Designing a minibinder against MoaE

The target is molybdenum cofactor biosynthesis protein MoaE from Schekmanbacteria bacterium.

Target sequence: MGDFDMYKITKEDIDINEIIKKVASERAGAIVTFLGVTRAIDEGDERRISYLDYDAYPEMAEEQMKKIGEEAKSKFKIAEVCVYHKIGRVNVGEASVGIAVSSPHREDGFLACKYIIDRIKEITPIWKKEVWEGGEQWKGKE

Starting binder: MYEKKQLGDIAYFFIDAKKFYEFTPNEEEVDGERKKIYKVVIYEKINGSWNVVAVEKTEDKEEYKKVIKEVEEIFKKEDQ

The two are predicted to dock like this:
């Protein structure tokens, strides 16, 4: 019931353990995860980030994340994919995106996980605003 | 009828029941330098589902602004 939501835009904090449980499979000997975490300091940027603020078209973003997961299943030998992306405020040290991929063997799990996050950043309608002391700036998808 | 959304002075979204044009700035590293890349992602609603049908990129900010205006005029015309 609740685990049929494998691709979700949410205002709630990312619970990686929930995501991991959703990709459990009798066919899987590996689970690979990714967390996109807000950092205060970015190489090449002198501004100290206070937090990120994410916006999205939620239903469209979920559709695109689902299509990306299906692309990954067709390209790699994997079992299940789960992707949650948070919208609203994400503080330094908190996760904005969580991905889990289960697979029979680890190599395709790693390849698929990387493919999924790269594609999400390329085409999903999810945008971030960087907020620092004294200012803010929308950064588009990246 | 269409919706227009603007984020700051450089991101624009035009969406109606069948089409979505998403104009966003990005930054990419090219030969060790961070460059601004202006991107449009074009979606069409096909059989009740949104599908990406094109992704285009340019470093030329003026071309990017010109395309935004052209796309907005298309949406305005179809809204009549």
């Amino acid at each position: 019931m609740g685990d049929f939501d494998m691709y979700k835009i949410t205002k709630e904090d990312i619970d990686i353990n929930e995501i991991i449980k959703k990709v459990a499979s009798e066919r899987a000997g590996a689970i690979v995860t990714f967390l996109g975490v807000t950092r205060a300091i970015d190489e090449g940027d002198e501004r100290r980030i206070s937090y990120l603020d994410y916006d999205a078209y939620p239903e469209m973003a979920e559709e695109q994340m689902k299509k990306i997961g299906e692309e990954a299943k067709s390209k790699f030998k994997i079992a299940e994919v789960c992707v949650y992306h948070k919208i609203g405020r994400v503080n330094v040290g908190e996760a904005s995106v969580g991905i889990a991929v289960s697979s029979p063997h680890r190599e395709d799990g790693f390849l698929a996980c990387k493919y999924i996050i790269d594609r999400i950043k390329e085409i999903t309608p999810i945008w971030k605003k960087e907020v620092w002391e004294g200012g803010e700036q929308w950064k588009g998808k990246e | 009828m269409y919706e227009k959304k603007q984020l700051g002075d450089i991101a624009y979204f035009f969406i109606d029941a069948k089409k979505f044009y998403e104009f966003t700035p990005n930054e990419e590293e090219v030969d060790g330098e961070r460059k601004k890349i202006y991107k449009v992602v074009i979606y069409e609603k096909i059989n009740g589902s949104w599908n990406v049908v094109a992704v285009e990129k340019t470093e030329d900010k003026e071309e990017y602004k010109k395309v935004i205006k052209e796309v907005e005029e298309i949406f305005k015309k179809e809204d009549q």

Every structure and binding outcome here is a computed prediction, and none has been measured.

1. What does E22F do? The binder's Glu22, on strand 3, lies against the target's Trp127, hydrogen-bonds to it and forms a salt bridge with Lys141. Prediction: the change is computed to be favorable, and this design becomes the current lead. Phe22 gives up both polar links and rests on the target's Pro125 and Trp127, while binder Phe13 and Ile15 reach target Tyr57. A patch made of proline and tryptophan rings probably suits an aromatic partner better than a carboxylate, which is costly to take out of water.

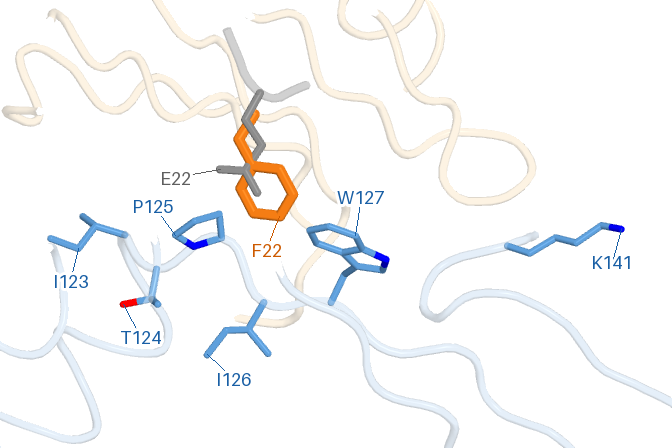
E22F, with the old side chain in gray, the new one in orange and target residues, including Pro125, Trp127 and Lys141, in blue. Dashes in these pictures mark polar contacts in a single prediction; the text goes by what most predictions agree on, which may be fewer bonds.

2. How does F22K/E27Y/V55H fare? In the current lead, Phe22 covers target Pro125 and Trp127, Glu27 sits near the similarly charged target Asp42, and Val55 grazes target Glu122 and Ile123. Prediction: the trio is computed to be highly unfavorable. No reliable bound arrangement emerges, so there are no new contacts to read. Putting a charge in place of the Phe22 ring is a plausible cause, though the other changes may contribute.

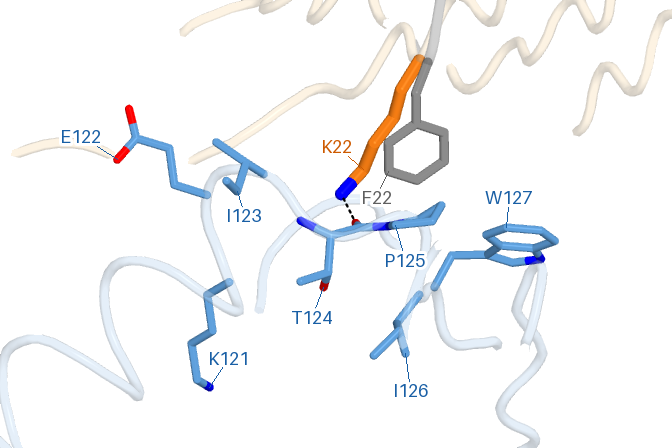
F22K beside target residues Lys121 through Trp127.

3. What comes of A11V? Ala11, on binder strand 2, makes no lasting contact with the target. Prediction: valine is expected to boost binding, and it is carried forward. Val11 has no stable target partner either, but its neighbor Ile10 now settles against target Trp127, Trp138 and Gly140. Binder Phe13 leaves target Tyr57 and Trp127, and binder Lys5 loses its salt bridge to Asp55. Valine favors β-strands, so it may act indirectly by adjusting how this strand lies.

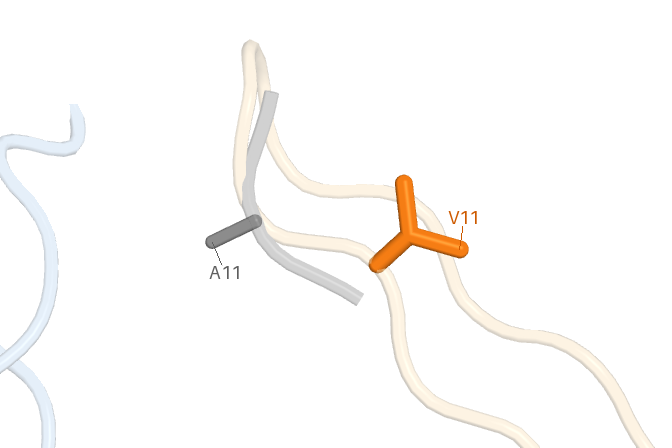
A11V, with no target residue near enough to be drawn.

4. What happens with F14W? Binder Phe14, also on strand 2, leans on the target's Tyr57. Prediction: computed binding is essentially unchanged, and the current lead keeps phenylalanine. Trp14 contacts target Met60 instead, while binder Tyr12 gains a hydrogen bond to target Tyr57. The larger ring seems to trade one contact for another of similar worth.

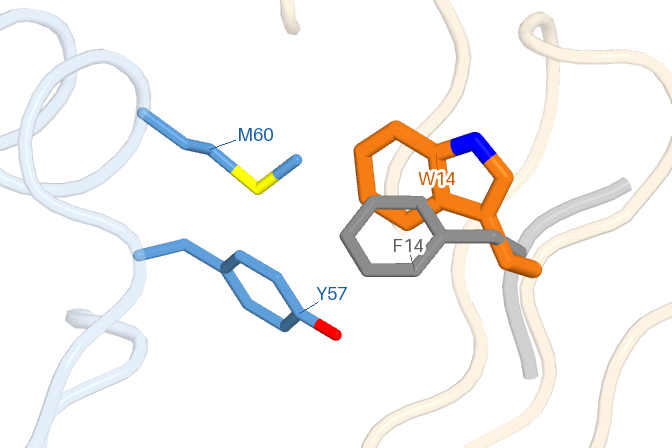
F14W with the target's Tyr57 and Met60.

5. Where does K39R/Y43G/N51Q take the design? On strand 5, Lys39 hydrogen-bonds to the backbone of target Lys121 and Glu122 and pairs with the Glu122 charge. Tyr43 lies against target Met60, Gln64 and Pro125 and bonds to the Ile123 backbone. On strand 6, Asn51 hydrogen-bonds to target Lys67. Prediction: together, the changes are expected to diminish binding sharply. Arg39 only rests against Glu122, Gln51 brushes Lys67, and Gly43 holds nothing. Glycine both removes a well-connected ring and tends to loosen a strand, making Y43G a likely, though unisolated, cause.

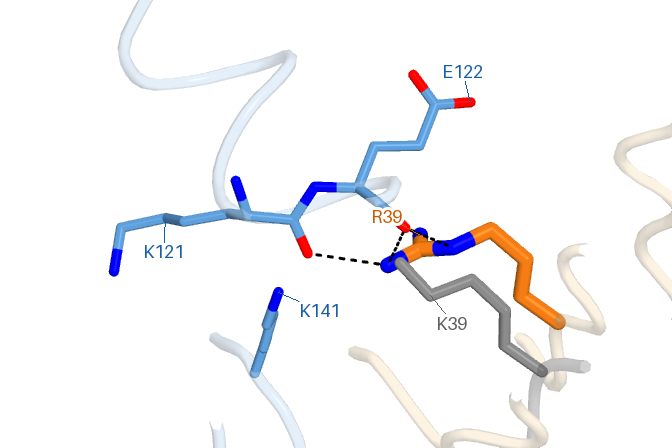
K39R near the target's Lys121, Glu122 and Lys141.

6. What is the effect of Y12F? Binder Tyr12, on strand 2, sits against target Trp127, and the change removes only its hydroxyl. Prediction: this is computed to be favorable, so Phe12 joins the current lead. The ring still meets Trp127. Elsewhere, binder Tyr43 loses target Pro125, and binder Arg34 and Lys36 approach like charges on the target, Arg39 and Lys139. These contacts do not explain the gain; perhaps a wholly nonpolar ring is easier to bury here.

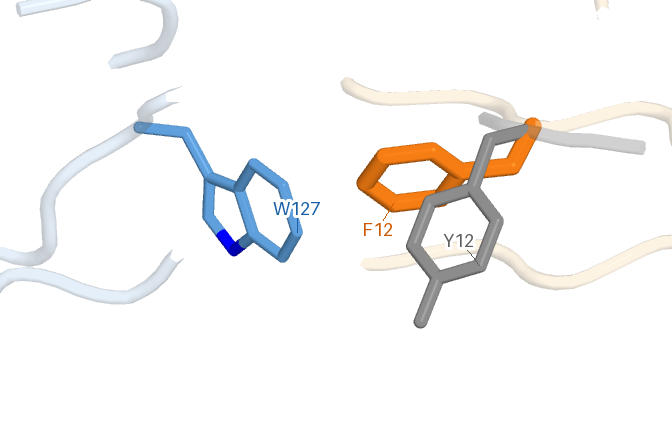
Y12F next to the target's Trp127.

7. How does F20P/N26E/V52P compare with the current lead? Phe20 touches target Met60, Asn26 skims target Lys121, Lys141 and Glu142, and Val52 rests on target Ile123. Prediction: this design is computed to be strongly unfavorable. Both prolines keep those nonpolar contacts, but Glu26 lands near the negative target Glu122. The hydrogen bonds from binder Ser49 to Glu63 and from the binder's Trp50 backbone to Lys67 disappear. Charge repulsion could be responsible, as could placing prolines, which lack a backbone NH, in strands 3 and 6.

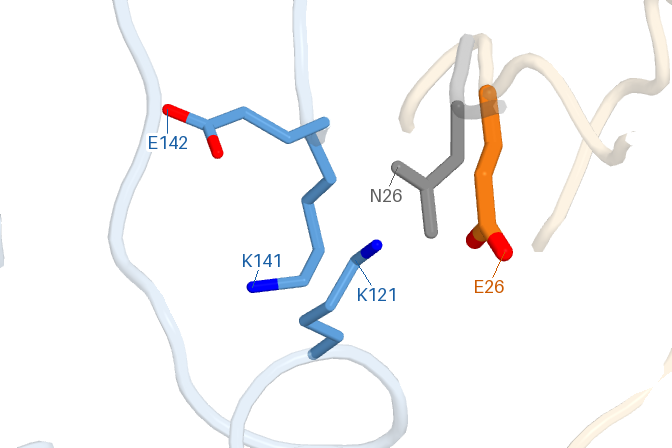
N26E with the target's Lys121, Lys141 and Glu142.

8. What follows from F22L/V41L/W50E? Phe22 now contacts target Pro125, Trp127 and Lys141, and Val41 touches target Ile123. Trp50 lies on Met60 in a target helix, while its backbone hydrogen-bonds to Glu63, Gln64 and Lys67. Prediction: the set is expected to diminish binding greatly. Leu22 reaches only Pro125, and binder Leu7 also loses Trp127. Leu41 stays on Ile123, and Glu50 keeps the backbone bonds but places an acid against Met60 and Glu63. Thinner coverage of Trp127 and the loss of the Trp50 ring are both reasonable suspects.

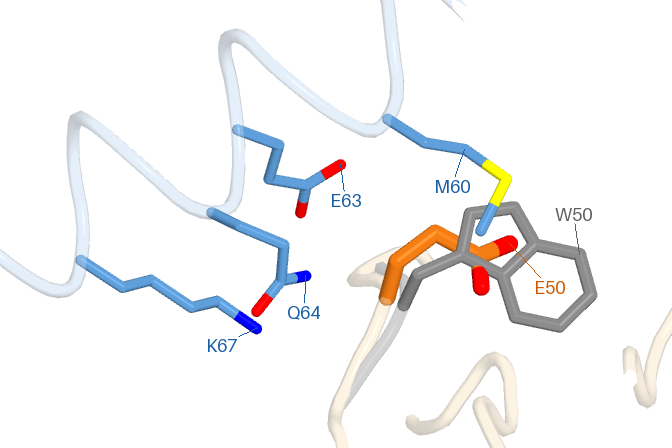
W50E beside the target's Met60, Glu63, Gln64 and Lys67.

9. What does N51D bring? Binder Asn51 hydrogen-bonds to the positively charged target Lys67. Prediction: the change is computed to be neutral and is not kept. Asp51 forms a salt bridge with Lys67, while binder Ser49 loses its hydrogen bond to Glu63. A charge pair competing with water may be worth little more than the neutral bond it replaces.

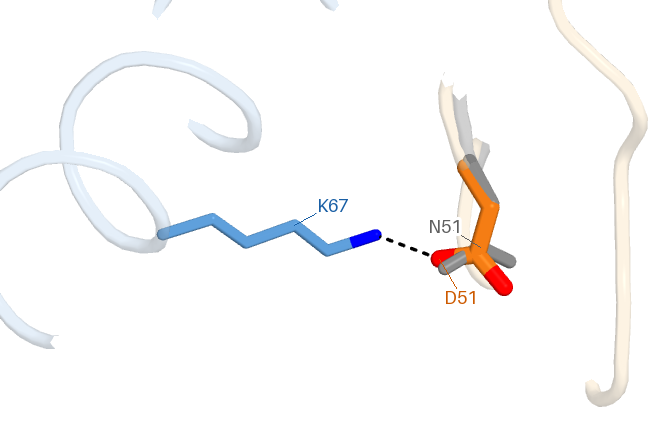
N51D and the target's Lys67.

10. What about V55I? Val55, on binder strand 6, only just reaches target Glu122 and Ile123. Prediction: modelled binding stays about level, and the current lead stands. The longer Ile55 makes fuller contact with Glu122, but binder Val41 slips off Ile123, so gain and loss may cancel.

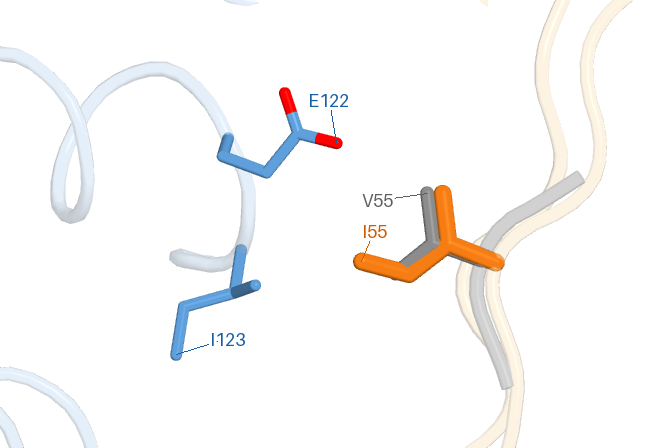
V55I with the target's Glu122 and Ile123.

11. How does D16N turn out? Asp16 sits in a binder loop and has no persistent target partner. Prediction: removing its charge is computed to make little difference, so Asp16 stays. Asn16 is equally uninvolved, which probably explains the result.

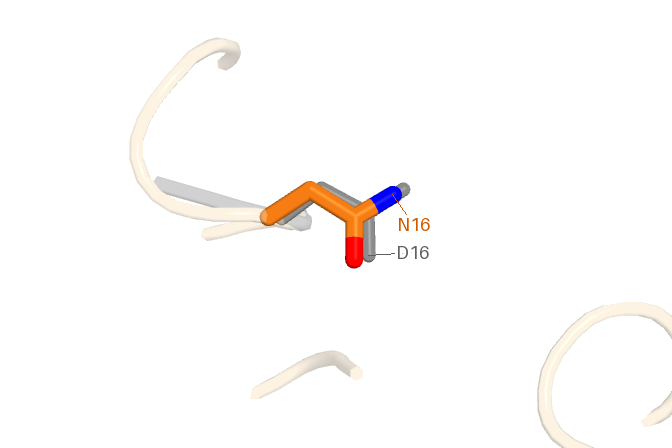
D16N, with no target residue within drawing range.

12. What results from L7F/F20Y/G48L? Leu7, on strand 1, nestles against target Trp127 and Trp138, Phe20 meets target Met60, and the loop residue Gly48 lightly touches target Glu63. Prediction: the combination is expected to diminish binding and is dropped. All three new residues keep the same partners, and binder Tyr43 regains Pro125, so the contacts offer no clear explanation. The bulkier side chains may fit less well, or the loop may need glycine's flexibility.

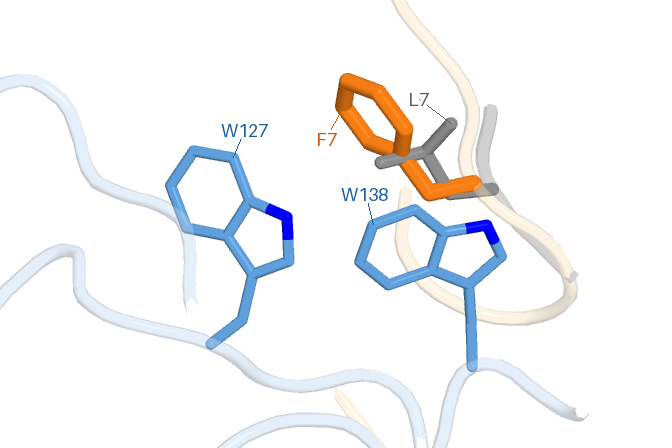
L7F beside the target's Trp127 and Trp138.

13. How does the design respond to F22E/K39S/K57Y? Phe22 lies on target Pro125, Trp127 and Lys141, Lys39 bonds to the target backbone at Lys121 and Glu122, and binder Lys57 forms a salt bridge with Glu122. Prediction: the result is computed to be very unfavorable. Glu22 touches and hydrogen-bonds to Trp127 but misses Pro125, Ser39 falls out of contact, and the binder's new Tyr57 rests on Glu122 with a hydrogen bond. Binder Ile10 also leaves Trp138 and Gly140. Reversing the change from design 1 probably accounts for some of the loss.

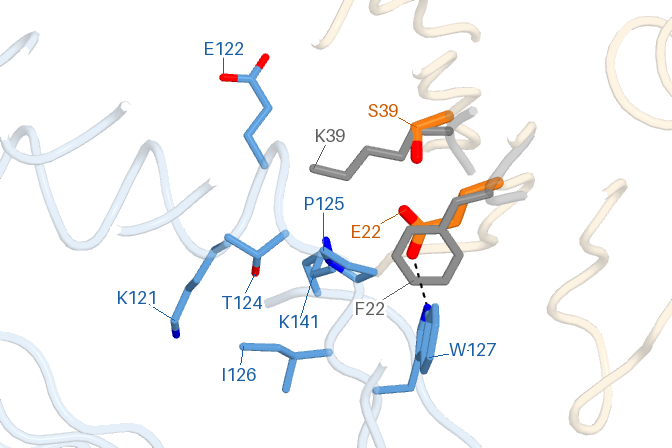
F22E and K39S with target residues including Lys121, Glu122, Pro125, Trp127 and Lys141.

14. What does N51E do? The current lead still has Asn51 hydrogen-bonded to target Lys67. Prediction: binding is expected to remain much the same, and the change is set aside. Glu51 makes a salt bridge with Lys67, just as Asp51 did. With either length of acid, the charge appears to add little over asparagine.

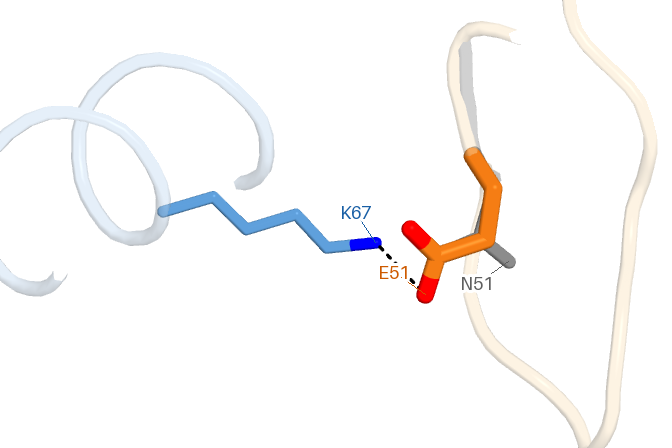
N51E and the target's Lys67.

15. What happens with F22P? Binder Phe22 reaches from strand 3 to target Pro125, Trp127 and Lys141. Prediction: this single change is expected to diminish binding severely. Pro22 makes no sustained contact, the binder shifts on the target, and binder Leu7 and Ile10 both lose Trp138, with Ile10 also leaving Gly140. Proline removes the aromatic surface and may distort the strand, suggesting that position 22 helps seat the surrounding interface.

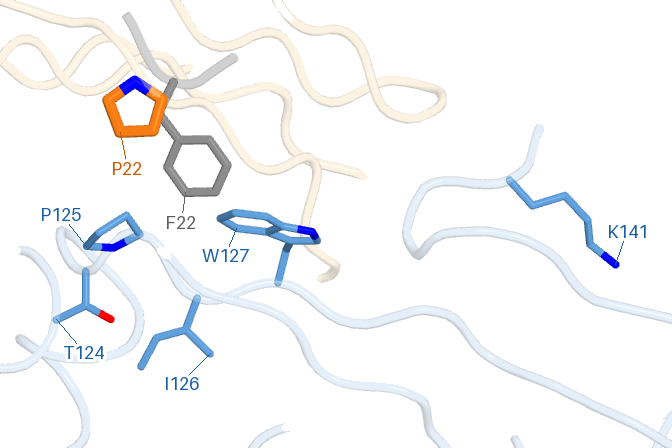
F22P near target residues including Pro125, Trp127 and Lys141.

16. How does I15K/K39P/V55I fare? Ile15, on strand 2, has no regular target contact in the current lead. Lys39 bonds to the backbone of target Lys121 and Glu122, and Val55 grazes target Glu122 and Ile123. Prediction: the three changes are expected to boost binding, and all are carried forward. Neither Lys15 nor Pro39 steadily engages the target, while Ile55 presses on Glu122. Binder Phe14 gains target Met60, and binder Pro25 and Glu27 reach target Glu142, with Glu27 no longer near the like charge of target Asp42. These adjustments may outweigh losing the Lys39 bonds, the Phe22 contact with Lys141 and binder Lys57's salt bridge. No single change can take the credit, and V55I alone was neutral.

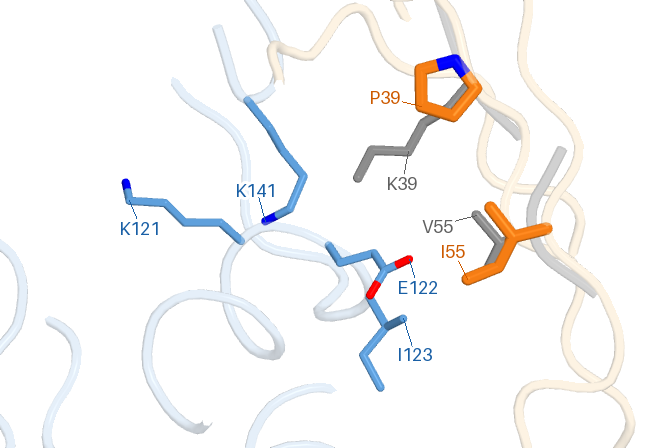
K39P and V55I with the target's Lys121, Glu122, Ile123 and Lys141.

17. What comes of N26T/E27M/W50R? On strand 4, Asn26 bonds to the backbone of target Lys121 and touches Lys141, and Glu27 meets target Glu142. Trp50 covers target Met60, with its backbone bonded to Glu63, Gln64 and Lys67. Prediction: these changes are computed to be heavily unfavorable, and the current lead is retained. The binder cannot be placed on the target with confidence, so any reason is tentative. Arginine may be a poor substitute for a broad ring between nonpolar Met60 and positive Lys67, and the strand 4 changes could also matter.

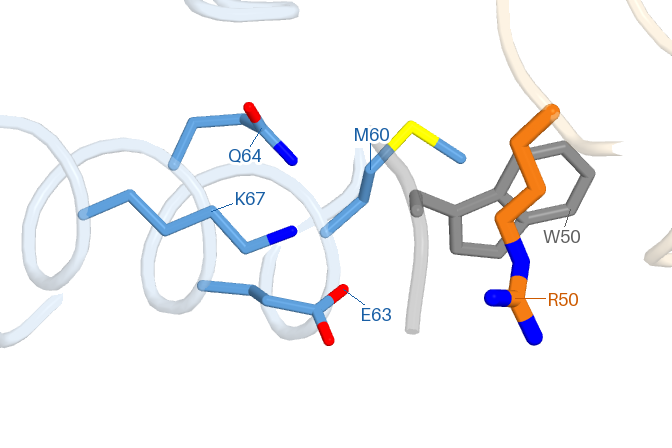
W50R, overlaid on the earlier design's pose, with the target's Met60, Glu63, Gln64 and Lys67.

The best design overall is design 16, which carries A11V/Y12F/I15K/E22F/K39P/V55I. It is predicted to bind far better than the starting binder, and its interface is modelled with confidence.

Final binder: MYEKKQLGDIVFFFKDAKKFYFFTPNEEEVDGERKKIYPVVIYEKINGSWNVVAIEKTEDKEEYKKVIKEVEEIFKKEDQ

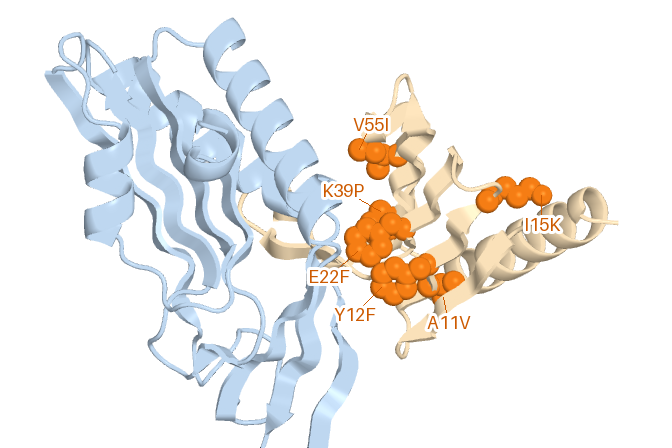
The whole final complex, with the target in pale blue, the binder in pale orange and side chains that differ from the start as orange spheres.

So what does this target want from a binder? The predictions favor nonpolar coverage of its Pro125, Trp127 and Trp138. Phenylalanine at binder position 22 has the clearest support, beating glutamate and proline in single changes. Leu7, Ile10 and Phe12 complete the patch, with phenylalanine preferred over tyrosine at 12 and Val11 apparently helping indirectly. Aromatic rings at binder positions 14 and 20 cover the target's Tyr57 and Met60.

Along the target helix from Met60 to Lys67, the favored designs keep binder Tyr43 and Trp50, although these were only ever replaced alongside other changes. Binder Ser49, Asn51 and the Trp50 backbone supply hydrogen bonds there, and an acid at 51 does about as well. Aliphatic side chains at binder positions 41, 52 and 55 meet target Ile123 and Glu122, while binder residues 24 to 27 hold target Lys141 and Glu142.

The predictions argue against charge or proline at position 22 and, less directly, against stripping the rings from 43 and 50 or placing an acid at 26, near target Glu122. Proline needs judging by position, since the best design has one at 39. Salt bridges seem a low priority: new ones to target Lys67 bring no predicted gain, and the final design keeps none of those it started with.